# Nanobody mutations at the surface of a HicB-like antitoxin

The surface covered by this nanobody centres on glycine-rich strands of the target, a HicB-like antitoxin domain from Alphaproteobacteria. Backbone lies exposed there, with charged side chains nearby and helices alongside. All structures and binding effects here come from modelling and are not experimental results.

Target: MVHYVGIIDGSDDVWGVRIPDIPGAQGGGSTPEEAITSAVAALRDVVSYKRDGGFTIPPASNLADILASGEVGAGEATVMIPLLLDSGRTVRANVTFDAGLLEAIDEAARRSGVTRSAFLASAARAKIAAI

Starting nanobody: QVQLVESVGGLVQPGDSLRLSCAASGPTSKSLNMAWFRQVPGKEREFVSHILGKRTTYYADSVEGRFTISRDSAKRTVYLQMNTLAPEDTAAYYCAAARVYSGFIGYPSAYDSWGQGTLVTVSS

Backbone model:
Amino acid sequence: MVHYVGIIDGSDDVWGVRIPDIPGAQGGGSTPEEAITSAVAALRDVVSYKRDGGFTIPPASNLADILASGEVGAGEATVMIPLLLDSGRTVRANVTFDAGLLEAIDEAARRSGVTRSAFLASAARAKIAAI
Amino acid sequence: QVQLVESVGGLVQPGDSLRLSCAASGPTSKSLNMAWFRQVPGKEREFVSHILGKRTTYYADSVEGRFTISRDSAKRTVYLQMNTLAPEDTAAYYCAAARVYSGFIGYPSAYDSWGQGTLVTVSS
Repeated sequence: MVHYVGIIDGSDDVWGVRIPDIPGAQGGGSTPEEAITSAVAALRDVVSYKRDGGFTIPPASNLADILASGEVGAGEATVMIPLLLDSGRTVRANVTFDAGLLEAIDEAARRSGVTRSAFLASAARAKIAAI
Repeated sequence: QVQLVESVGGLVQPGDSLRLSCAASGPTSKSLNMAWFRQVPGKEREFVSHILGKRTTYYADSVEGRFTISRDSAKRTVYLQMNTLAPEDTAAYYCAAARVYSGFIGYPSAYDSWGQGTLVTVSS
């Protein structure tokens, strides 16, 4: 299983995780654990987008190189963020939307650089997590 | 509900710097994922920058290298340092916050709290 180095920053109820090898994959939360979970999901989404689009996936740096780079600041910690790609076990589903909402969904997906399906899946995961 | 209070903007000359602040208050047990947006009349709100934690940051291409977002998490205040301002930066600047980070950086609907906006004018 591939892991990327994540860097945890924050305190109290404000936490973030950045991934130096994949700058667009970031996590946030009210605890370090929540921010890590958020970063795992973000890493999956960004890498899936890049792979589906035929873009190169930056290789994971090893922890020793990240520590030597000076990217880890005082009071910050490192964590190994697993790349958990969906297995290709997708199931086709038919859904119905108001036409105006579907246009907004497609525009939001386009601006985010993801497919309609990826946008909807990510939104659904976020909604489920908020319950 | 989280309330967001922005500093007063201003009128500046090209090349000047200006610092905006946004203080968040109100009840929350969740992190505040905070961002800056801007809007020119007649156009959509445009993403400027966001911050997760204390320094997990991301910037729109148009401002990267010139603008810096930072925060004082003890006060729940976020700052936007705007350097090398140009007339193109003239806009109403809005602070935004979300309790849950959805992964959709730069989309206004991802944020559930907004400031009143503050005008920054860079003379042409």

Numbering is sequential along each chain, with no antibody scheme, and residues belong to the nanobody unless labelled as the target's. Each mutant is built on and compared with the baseline, the best design so far.

## Gly53 to Leu

Gly53, in CDR2, only grazes target Asp9, Val14, Trp15 and Gly16. The mutation is predicted to undermine the interaction severely. No reliable pose emerges, perhaps because a branched, nonpolar side chain fits poorly against this polar stretch of strand.

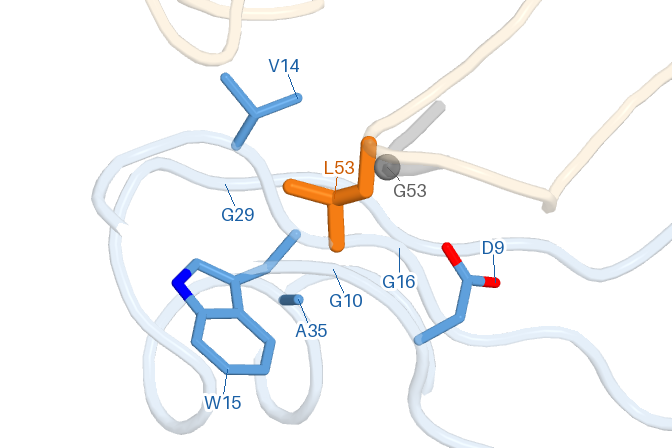
Gly53 to Leu overlaid on the baseline pose near target Asp9 and Val14 to Gly16, with the old residue gray, the new one orange and target residues blue. The close-ups each come from a single predicted structure, whose polar contacts are dashed; some don't hold up in repeat predictions, and the text doesn't count them.

## Leu52 to Ile

Leu52, in CDR2, rests on target Gln26, Gly27 and Gly28. Isoleucine leaves the nanobody a weaker binder in the model. The pose shifts, Ile52 lies against target Gly16, and Lys54 loses its hydrogen bond to target Ser11. Branching closer to the backbone may change how the loop settles on this flat surface.

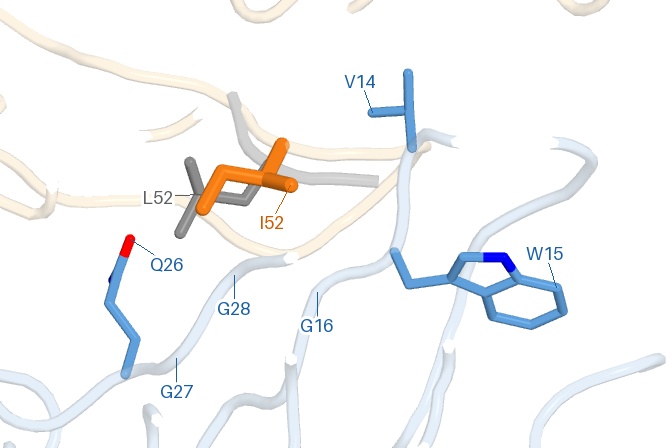
Leu52 to Ile beside target Gly16 and Gln26 to Gly28.

## Gly53 to Asn and Arg55 to Gly

Gly53 sits lightly on the target, while Arg55 forms a salt bridge with target Glu76 and hydrogen bonds with target Asp9 and Glu71. This mutant is expected to bind far more weakly than the baseline. It has no dependable pose. Removing the salt bridge and filling the space at position 53 are both plausible causes.

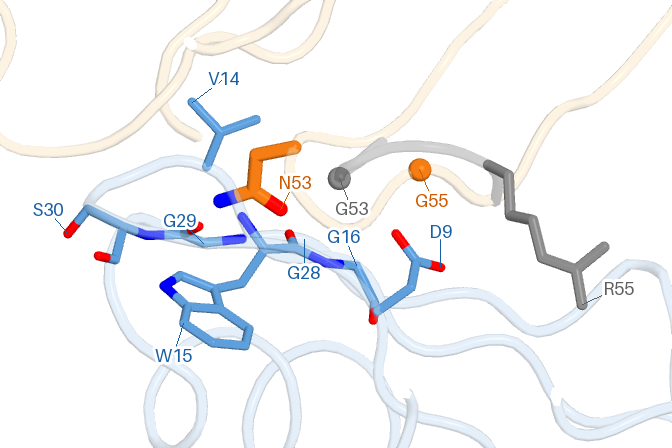
Gly53 to Asn and Arg55 to Gly overlaid on the baseline pose near target Asp9, Val14 and Gly16.

## Leu52 to Ile and Lys54 to Pro

Leu52 covers target Gln26 to Gly28. Lys54 touches target Gly10 and hydrogen-bonds to target Ser11 and, through its backbone, target Asp9. The prediction for this pair is much worse. The model cannot place the nanobody with confidence. Since Ile52 alone retains a pose, proline probably adds damage by restricting the loop and removing a backbone NH.

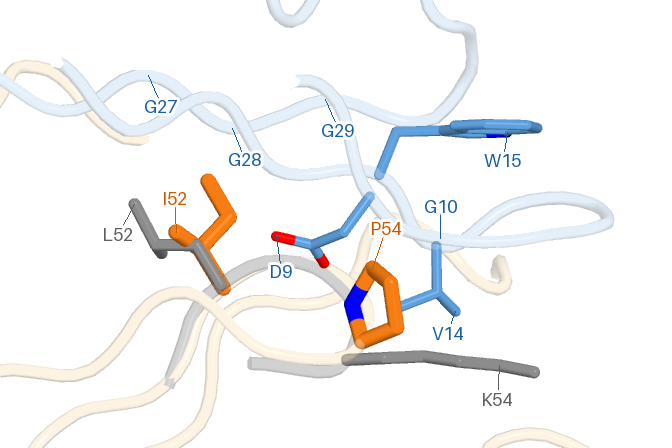
Leu52 to Ile and Lys54 to Pro overlaid on the baseline pose near target Asp9, Gly10 and Gly28.

## Gly53 to Ser and Tyr107 to Leu

Gly53 skims the target strands, and Tyr107, in CDR3, leans on target Ala108. Relative to the baseline, the pair makes a better predicted binder, and both mutations are kept.

Ser53 hydrogen-bonds to target Asp9 and the backbone of target Gly16, and touches target Trp15. Leu107 has no persistent contact. Arg55 now packs against target Asp9, although the bonds from Lys54 to target Ser11 and from Arg55 to target Glu71 disappear. A small hydroxyl side chain appears to suit this polar site, but neither mutation is isolated.

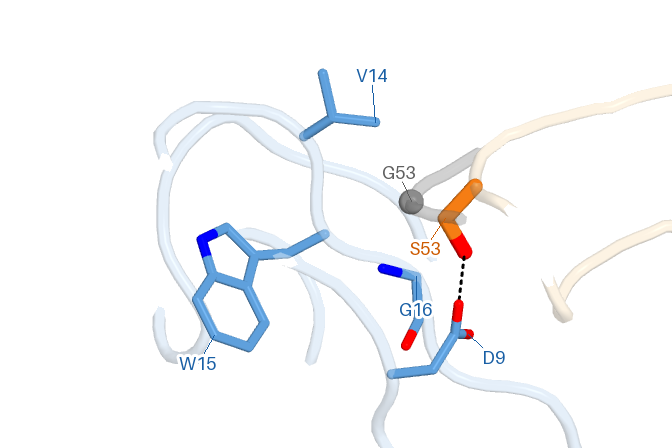
Gly53 to Ser among target Asp9, Val14, Trp15 and Gly16.

## Leu52 to Ile and Gly103 to Ser

Leu52 lies over the glycine-rich target strand, while Gly103, in CDR3, brushes target Gly24, Ala42 and Val46. Placed in the baseline, the pair shifts modelled binding favorably, and both carry forward.

Ile52 contacts target Gly28. Ser53 is not the only useful-looking hydroxyl now: Ser103 hydrogen-bonds to Asp45 on a target helix and packs against target Ala42. That bond is a plausible source of the gain, although Ile52, unfavorable alone earlier, may behave differently beside Ser53.

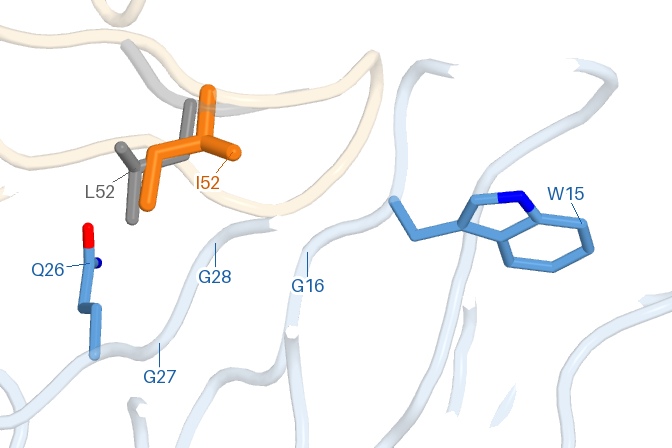
Leu52 to Ile near target Gly16 and Gln26 to Gly28.

## Gly106 to Thr

Gly106, in CDR3, makes no lasting contact with the target. With threonine, the predicted interaction is reinforced, and this mutant becomes the baseline. Thr106 also stays clear of the target, so contacts do not explain the gain. Replacing glycine may steady the loop.

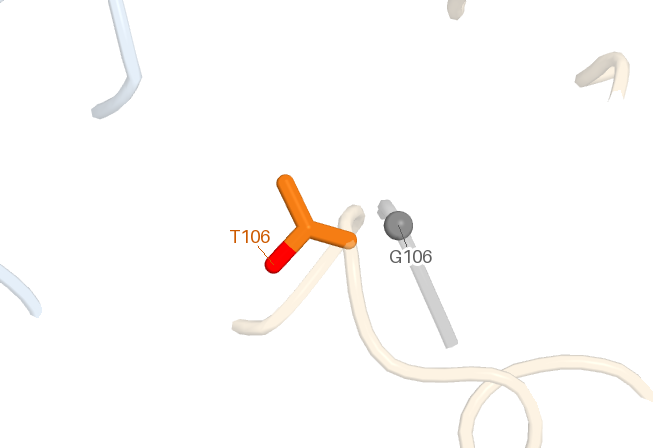
Gly106 to Thr, with no target residue near enough to draw.

## Ser53 to Phe and Tyr101 to Phe

Ser53 bonds to target Asp9 and Gly16, and Tyr101, in CDR3, hydrogen-bonds to the backbone of target Gln26. The pair leaves the nanobody a weaker predicted binder.

Phe53 spreads over target Asp9, Gly10, Ser11 and Val14, and Phe101 over target Gln26 to Gly28. The added packing apparently cannot repay the lost hydrogen bonds. Since a ring can be accommodated at position 53, size alone does not explain that site's preferences.

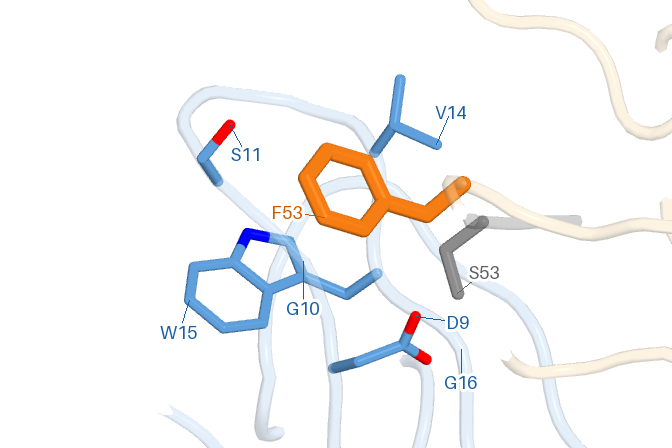
Ser53 to Phe near target Asp9 to Ser11 and Val14.

## Thr56 to Gly and Ser109 to Arg

Thr56, in CDR2, hydrogen-bonds to target Asp9 through side chain and backbone, and packs against target Gly16, Arg18 and Gln26. Ser109, in CDR3, bonds to target Ser112. This mutant is expected to bind much more weakly than the baseline.

Gly56 only grazes target Asp9 and Gln26, and Arg109 finds no stable partner. The bonds from His50 to target Gln26 and from Ser53 to target Gly16 also vanish. Thr56 may brace the surrounding network, though Arg109 could share responsibility.

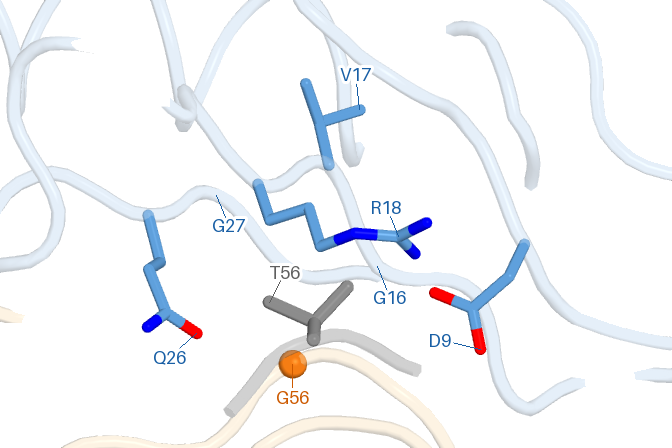
Thr56 to Gly among target Asp9, Gly16, Arg18 and Gln26.

## Tyr58 to Val

Tyr58, in CDR2, lies against target loop residues Pro23 and Gly24. The computed verdict on valine is far worse.

Val58 hardly reaches target Pro23 and Gln26. His50 loses its bond to target Gln26, Thr56 its backbone bond to target Asp9, and Ser103 its packing on target Ala42. The broad ring seems to support contacts well beyond its own.

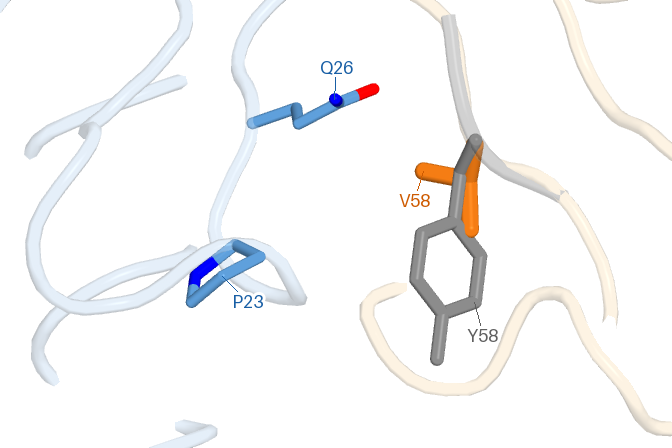
Tyr58 to Val near target Pro23 and Gln26, with the baseline nanobody overlaid on the mutant pose.

## Tyr58 to Asn

Tyr58, with its ring on target Pro23 and Gly24, here becomes a small amide. Relative to the baseline, this makes a poorer predicted binder.

Asn58 hydrogen-bonds to the backbone of target Pro23, which may explain why it suffers less than valine. Still, the ring's packing is gone, as is the His50 bond to target Gln26.

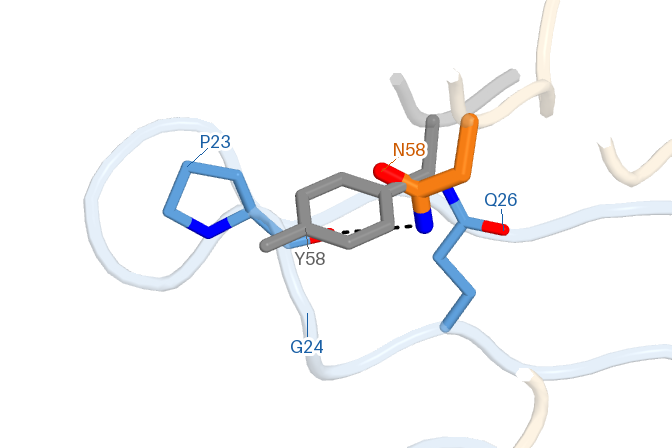
Tyr58 to Asn beside target Pro23, Gly24 and Gln26.

## Leu32 to Ser and Phe104 to Ala

Leu32, in CDR1, covers target Gly28 and Gly29. Phe104, in CDR3, nestles against target Asp45, Tyr49 and Ser122. Together the mutations shift modelled binding unfavorably. Neither smaller residue keeps a consistent contact, suggesting that one or both sites need nonpolar bulk.

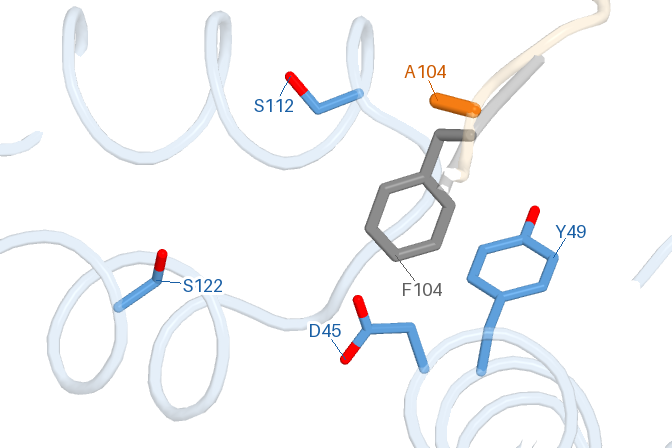
Phe104 to Ala near target Asp45, Tyr49 and Ser122.

## Tyr58 to Glu and Ile105 to Leu

Tyr58 rests on target Pro23 and Gly24, while Ile105, in CDR3, brushes target Gly24 and Gln26. The pair heavily undermines the predicted interaction.

Glu58 scarcely meets target Gln26, and Leu105 loses touch with the target. His50 and Tyr101 both lose their bonds to target Gln26. This fits the other losses of the Tyr58 ring, although Leu105 may contribute.

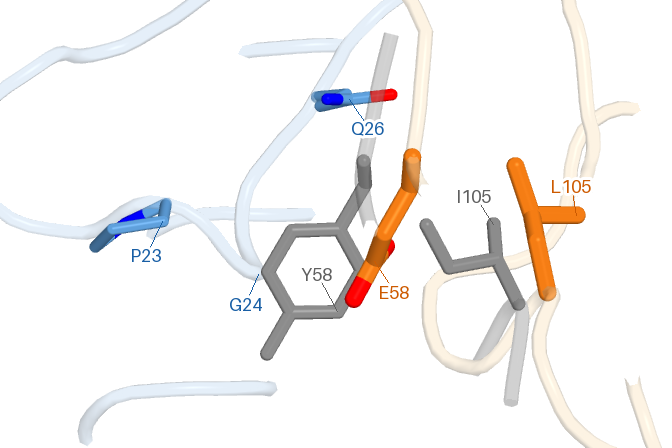
Tyr58 to Glu and Ile105 to Leu near target Pro23, Gly24 and Gln26.

## Ser53 to Asp and Tyr101 to Arg

Ser53 bonds to target Asp9 and Gly16, and Tyr101 to target Gln26. These two charges leave the nanobody a far weaker binder in the model.

The pose changes: Asp53 bonds to the backbone of target Gly24, and Arg101 makes only glancing contacts. Repulsion between Asp53 and target Asp9 is a likely factor, alongside the loss of the tyrosine.

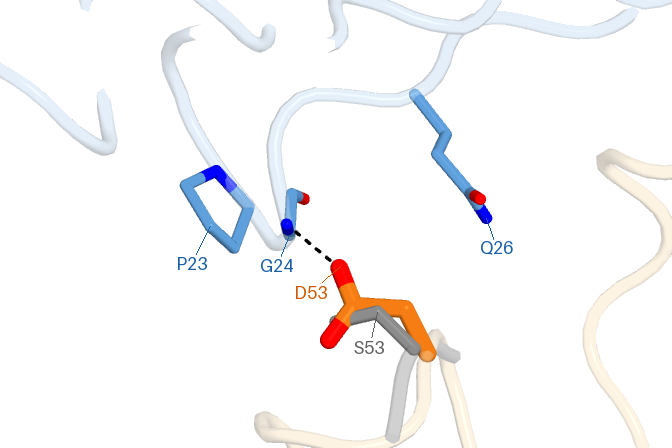
Ser53 to Asp near target Pro23, Gly24 and Gln26, with the baseline nanobody overlaid on the mutant pose.

## Ile52 to Met

Ile52 touches target Gly28. The methionine mutant is expected to bind about as well as the baseline, which retains isoleucine. Met52 also reaches target Gly29, but His50 loses its bond to target Gln26, and these changes may offset each other.

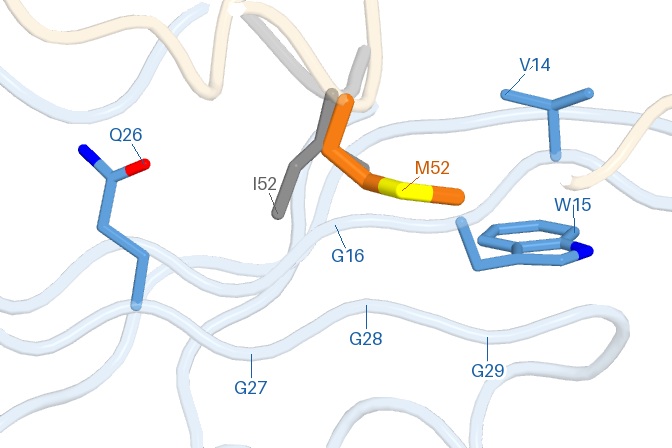
Ile52 to Met beside target Gln26 to Gly29.

## What this target wants from a binder

The best design carries Leu52 to Ile, Gly53 to Ser, Gly103 to Ser, Gly106 to Thr and Tyr107 to Leu. It has a confidently modelled interface and is predicted to bind far better than the starting nanobody.

Best design: QVQLVESVGGLVQPGDSLRLSCAASGPTSKSLNMAWFRQVPGKEREFVSHIISKRTTYYADSVEGRFTISRDSAKRTVYLQMNTLAPEDTAAYYCAAARVYSSFITLPSAYDSWGQGTLVTVSS

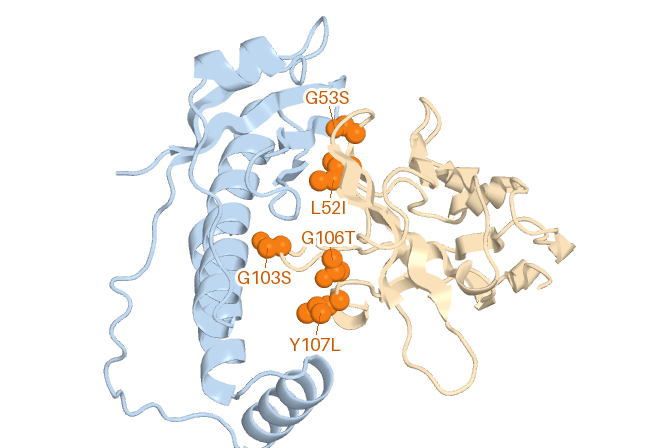
The whole final complex, with the target pale blue, the nanobody pale orange and side chains that differ from the start as orange spheres.

The predictions favor a CDR2 that hydrogen-bonds around target Asp9, using small hydroxyl side chains at Ser53 and Thr56 and the backbone of residues 54 to 56. Arg55 adds a salt bridge to target Glu76. The Tyr58 ring on target Pro23 and Gly24 has the most direct support, since both single replacements fare worse. Position 52 accepts isoleucine or methionine, and Leu32 covers the same glycine-rich strand.

In CDR3, the models favor Tyr101 bonding to target Gln26, Ser103 bonding to target Asp45, an aromatic Phe104 against the helices, and threonine over glycine at 106. Apart from Thr106, this evidence comes from paired mutations.

The predictions argue against nonpolar or acidic residues at 53, proline at 54, glycine at 55 or 56, and trading hydrogen bonds or the Tyr58 ring for looser contact.